The starting design is a 63-residue helical minibinder, modelled with its first two helices lying against several strands and a loop of its target, an IrrE N-terminal-like domain-containing protein from Bacillota.

Target sequence: MIKNIVVELVKKYKTNCPFALAKELNINITYEPLGQTMGYYTKDFRIKFIHINQHLIKKERIFTCAHELGHAVVHTNVNTPFLKRHTLFSVAKIEREANTFAVELLLPDSTLQEYQEASLYTLADIAGIPKKLAELKKF

Starting sequence: DKRILRIIYKLAKLVQKGRKERDIKKIRRLRRVLRLVMHISRNDPKAYRLAKKLYKEAEKLLQ

Modelled complex:
């Protein structure tokens, strides 16, 4: 279950910051002009890269890094730019899992418990999570 | 940064292996990775120079 993977990572490294976790996991981060693409993950020669569009605003960079970290952890051997070798169902599952990873990482249960009077959507927005993805959060 | 230098050392071994095996696809992939390593090491003169040297070596092997 994706949530359990996130919980164990945060427990082990004592941070939910996706950039700090990438460093702990020996994943390189690079900023590039990527046009309409937010980011992607590659692994070549056992060297892992998260590629982030250099034109993203801060909230978008944070969510994109968390999403690509999900690929690095859950889909370690899948180069996301080459997903067209997979079925549309398989691509949708892979992307939903990476989004679930990002939501669970950026919006831990402790944040929800601490700010019980705020809506899920308000807390997700503050965390940089697109509103339609906030519902991926599991309790 | 010792981590980046470890990556460069690994890539140096792989370039020599690709050269010996005449594995053009591997050398082309190595050139791409070396360009990324140059970029992430741009503020580390020693790492940048070493990555750039290997990048140029891979380019020559592809000519």

Binder residues L14, K26, R29, L30 and V33 gather around F45 in the target's loop. Further along the second helix, L36 and I40 cover the strands around target F49. All structures and outcomes here are computed, not measured. Substitutions are always in the binder, and each variant is compared with the working design, the best so far.

The first variant combines R3K, R29L and R32M. R3 hydrogen-bonds to target N28, R29 forms a salt bridge with target D44 and leans on F45, and R32 has no steady partner. The variant is predicted to bind much worse and is dropped. No reliable bound arrangement emerges, possibly because leucine cannot replace the salt bridge.

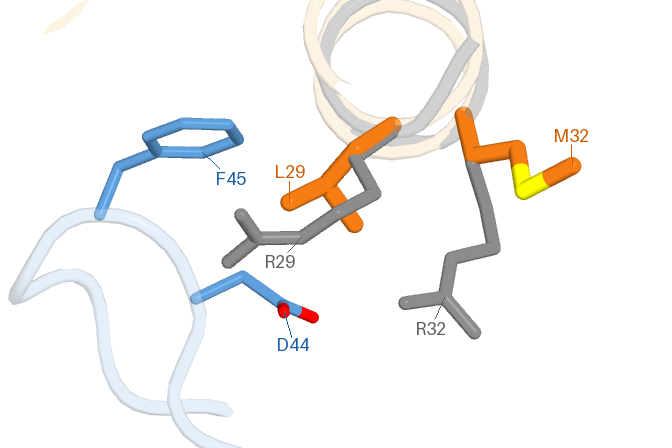
R29L and R32M are overlaid on the earlier pose near target D44 and F45, with old side chains gray, new ones orange and target residues blue. Only one of the repeated predictions is pictured each time, with dashes for its possible hydrogen bonds; the discussion ignores those that don't recur across predictions.

L14E, R29Y and L30A replace three side chains that touch target F45. The calculation strongly disfavors them and cannot place the binder with confidence. Adding a charge beside the ring while trimming its nonpolar cover may be costly, as may losing the salt bridge.

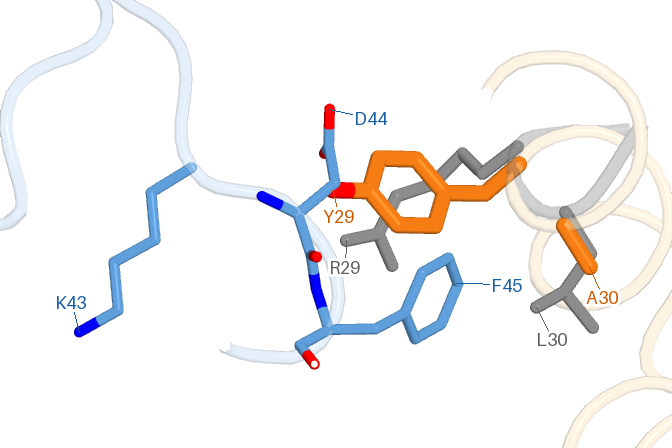
R29Y and L30A are overlaid on the earlier pose near target K43, D44 and F45.

Next come R3P, K10Q and L30G, where R3 bonds to target N28, K10 grazes target F45 and R46, and L30 rests on F45. The set is predicted to be very harmful, leaving the binder's position uncertain. Proline and glycine both tend to destabilize helices, which could explain this.

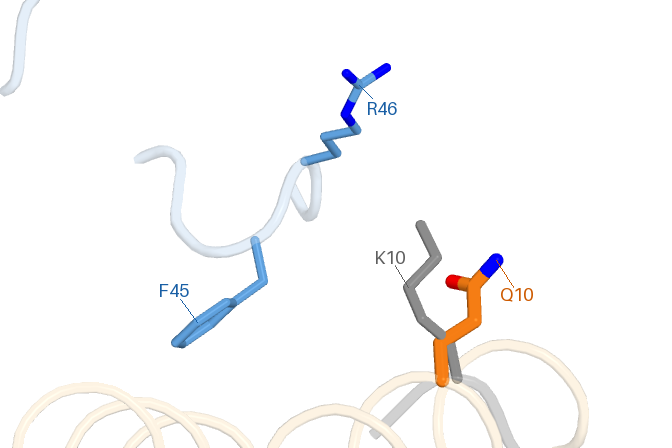
K10Q is overlaid on the earlier pose beside target F45 and R46.

I7H and V33L alter an isoleucine that brushes target N28 and I47 and a valine that sits against target D44 and F45. This variant is predicted to bind worse, so the starting design stays. Its placement is unreliable. Histidine may be too polar for the surface by target I47, though the two effects cannot be separated.

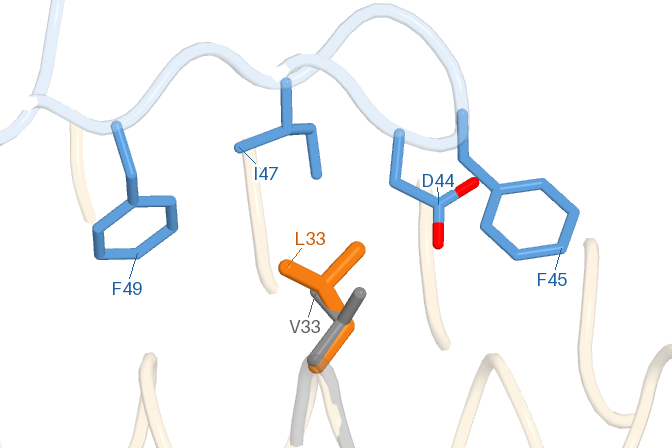
V33L is shown with target D44, F45, I47 and F49.

R3H and H39N change two hydrogen-bonding residues: R3 reaches target N28, and H39 the backbone of target Y31. The pair is predicted to be highly beneficial and enters the working design. H3 keeps the bond to target N28 and also lies against N26, while N39 only skims target T30. Binder I7 now settles onto target I47. The compact histidine may let the first helix sit more snugly, but either substitution could be responsible.

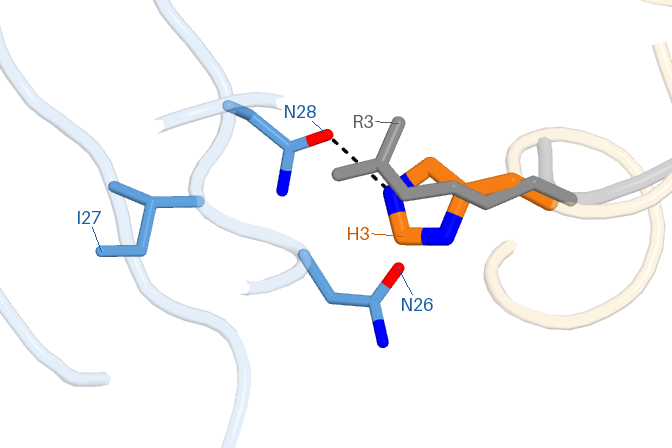
R3H is shown with target N26, I27 and N28.

In this background, L36 touches target F49 and H51, and I40 touches target N28, T30 and F49. Making both aromatic, with L36F and I40Y, is computed to be very unfavorable. No convincing complex results, perhaps because the rings are too bulky to fit between helix and strands.

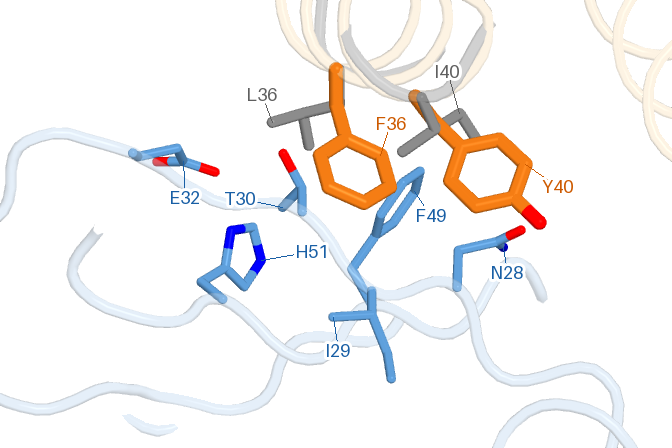
L36F and I40Y are overlaid on the earlier pose near target N28, T30, F49 and H51.

L14F and L30Y enlarge two neighbors of target F45, while I40K puts a charge into the contact with target N28, T30 and F49. Predicted binding is much worse, with no dependable pose. Crowding at the loop and partial burial of the lysine are both plausible causes.

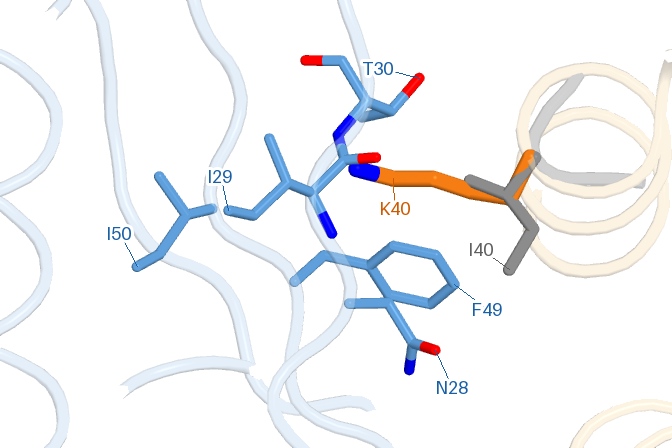
I40K is overlaid on the earlier pose near target N28, T30 and F49.

R29A, L30M and L36R affect, respectively, the salt bridge to target D44, a contact with target F45, and the cover over target F49 and H51. Together they are predicted to be strongly deleterious. The binder has no clear seat, perhaps because it gives up both an ion pair and a nonpolar contact.

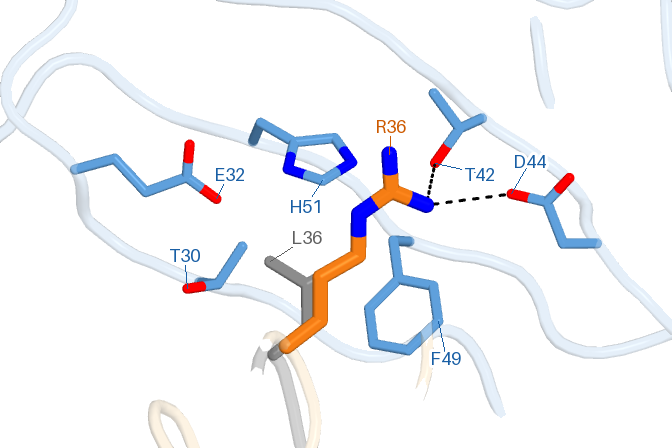
L36R is shown with target E32, D44, F49 and H51.

V33S and I40M replace the valine against target D44 and F45 and the isoleucine over target N28, T30 and F49. The calculation heavily disfavors the pair and leaves the docking unresolved. Serine offers little nonpolar surface, and flexible methionine may fit the strands less well than isoleucine.

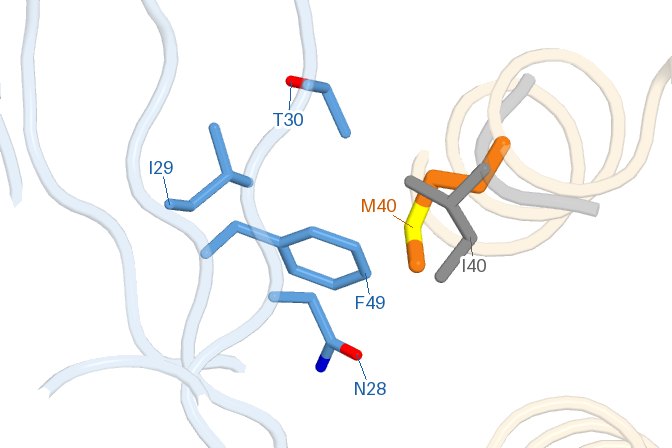
I40M is shown with target N28, I29, T30 and F49.

Another variant carries L11K, L30I and I40V, at positions that touch target I47, F45 and the patch around F49, respectively. It is predicted to bind far worse, and its orientation is uncertain. Lysine beside the nonpolar target I47 is a reasonable suspect, although the two conservative substitutions may also matter.

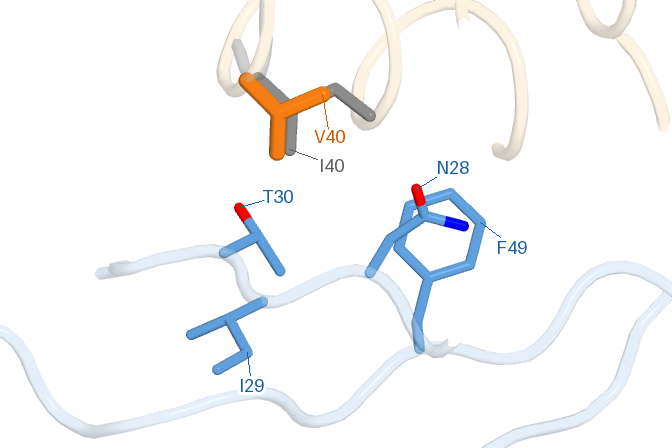
I40V is overlaid on the earlier pose near target N28, T30 and F49.

K10I, R29F and V37W follow. In the working design, K10 hydrogen-bonds to the backbone of target F45, R29 pairs with target D44, and V37 just reaches target F49. The combination is computed to be highly unfavorable and yields no trustworthy interface. Extra hydrophobic bulk apparently cannot make up for the polar links these side chains are unable to form.

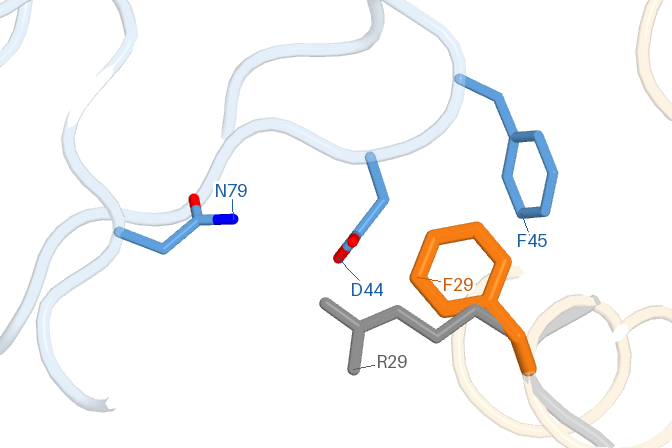
R29F is overlaid on the earlier pose near target D44, F45 and N79.

L30V, R32H and V33L all lie in the second helix, where L30 touches target F45, R32 lacks a steady contact, and V33 meets target D44 and F45. They are predicted to be helpful, and all three are carried forward. V30 still touches target F45, H32 remains free, and L33 now spans target F45 and F49. Bridging these rings may supply the gain, though no substitution is tested alone. V33L also appeared in the disfavored pair with I7H, so that loss probably reflects either I7H or the different residues around the leucine.

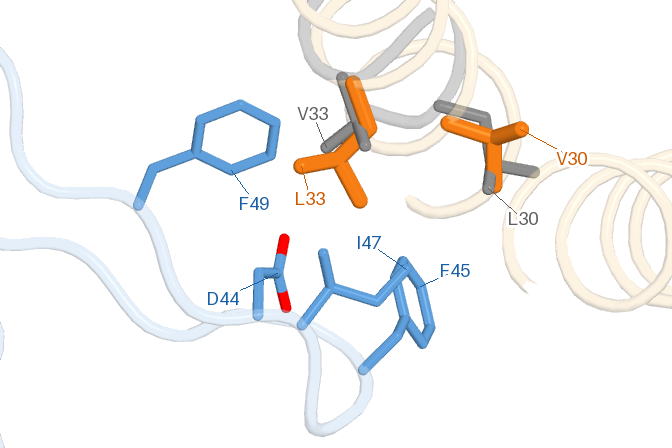
V33L and L30V are shown with target D44, F45, I47 and F49.

L14W and V30M enlarge residues against target F45, and L36Y enlarges the one over target F49 and H51. This variant is strongly disfavored by the calculation. It finds no well-defined position, which suggests that one or both patches are overfilled.

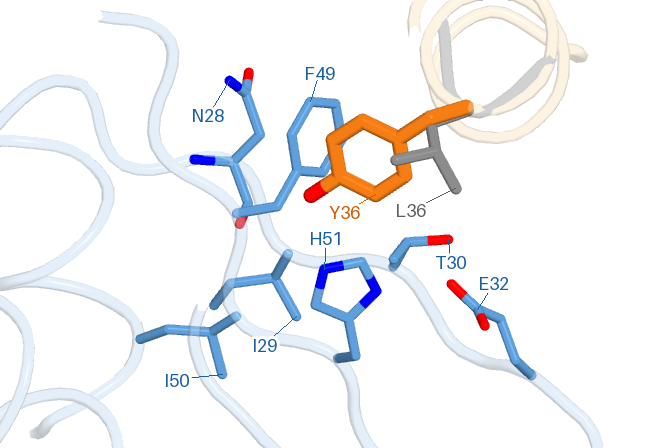
L36Y is overlaid on the earlier pose near target T30, E32, F49 and H51.

I4T, in the first helix, and N43H, in a binder loop, change residues with no lasting target contact. They are predicted to be neutral and are not kept. The new side chains do not engage the target either, which probably explains the result.

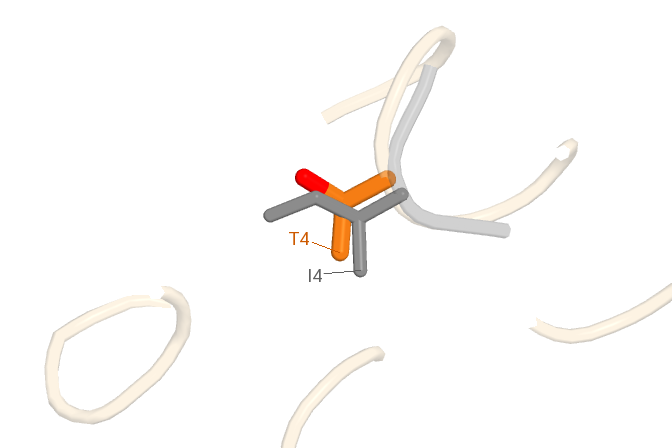
I4T is shown, with no target residue close enough to draw.

K10R, L33R and V37A alter the lysine bonded to the backbone of target F45, the leucine spanning target F45 and F49, and the valine at the edge of F49. The predicted effect is very harmful, and no credible pose remains. Arginine at 33 likely disrupts the nonpolar bridge, and it adds positive charge in the vicinity of target R46.

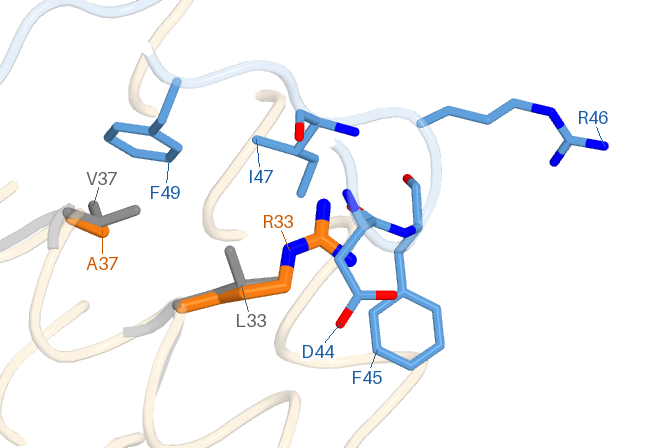
L33R and V37A are overlaid on the earlier pose near target F45, R46 and F49.

Q16E changes a residue with no steady partner, and K26I one that lies against target F45. The pair is predicted to be harmless but no better, so the working design stands. E16 makes no steady contact and I26 still touches the ring, suggesting that the lysine contributes through its carbon chain more than its charge.

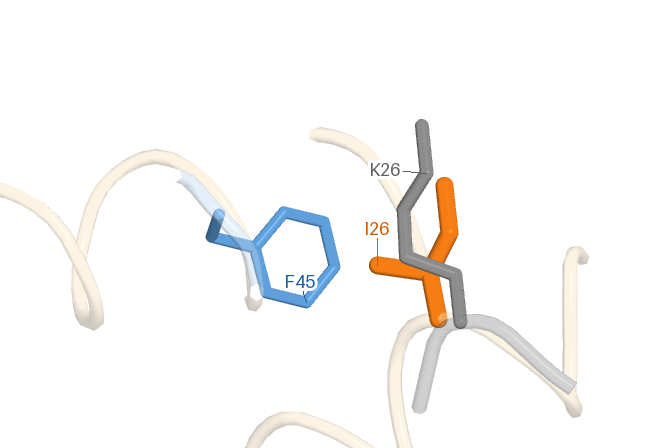
K26I is shown with target F45.

The best design overall carries R3H, L30V, R32H, V33L and H39N. It has a confidently modelled interface and is predicted to bind far better than the start.

Final sequence: DKHILRIIYKLAKLVQKGRKERDIKKIRRVRHLLRLVMNISRNDPKAYRLAKKLYKEAEKLLQ

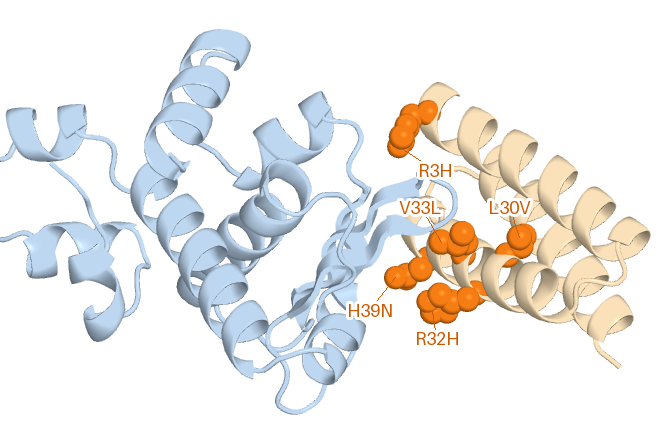
The final complex is shown with the target pale blue, the binder pale orange and the side chains that differ from the start as orange spheres.

For this target, the predictions favor medium-sized aliphatic side chains over its exposed nonpolar residues: binder I7 and L11 on target I47, L14 and V30 on target F45, L33 between target F45 and F49, and L36 and I40 on the strands around target F49. Polar links border this surface, from binder H3 to target N28, K10 to the backbone of target F45, and R29 to target D44. Binder positions 4, 16, 26 and 43 tolerate the substitutions tried.

The predictions disfavor variants that put charges at binder positions 11, 14, 33, 36 or 40, aromatic rings at 14, 30, 36 or 40, or proline and glycine in the contact helices, as well as those that give up R29. Because every variant combines substitutions, these preferences are firmer as a pattern than for any single position.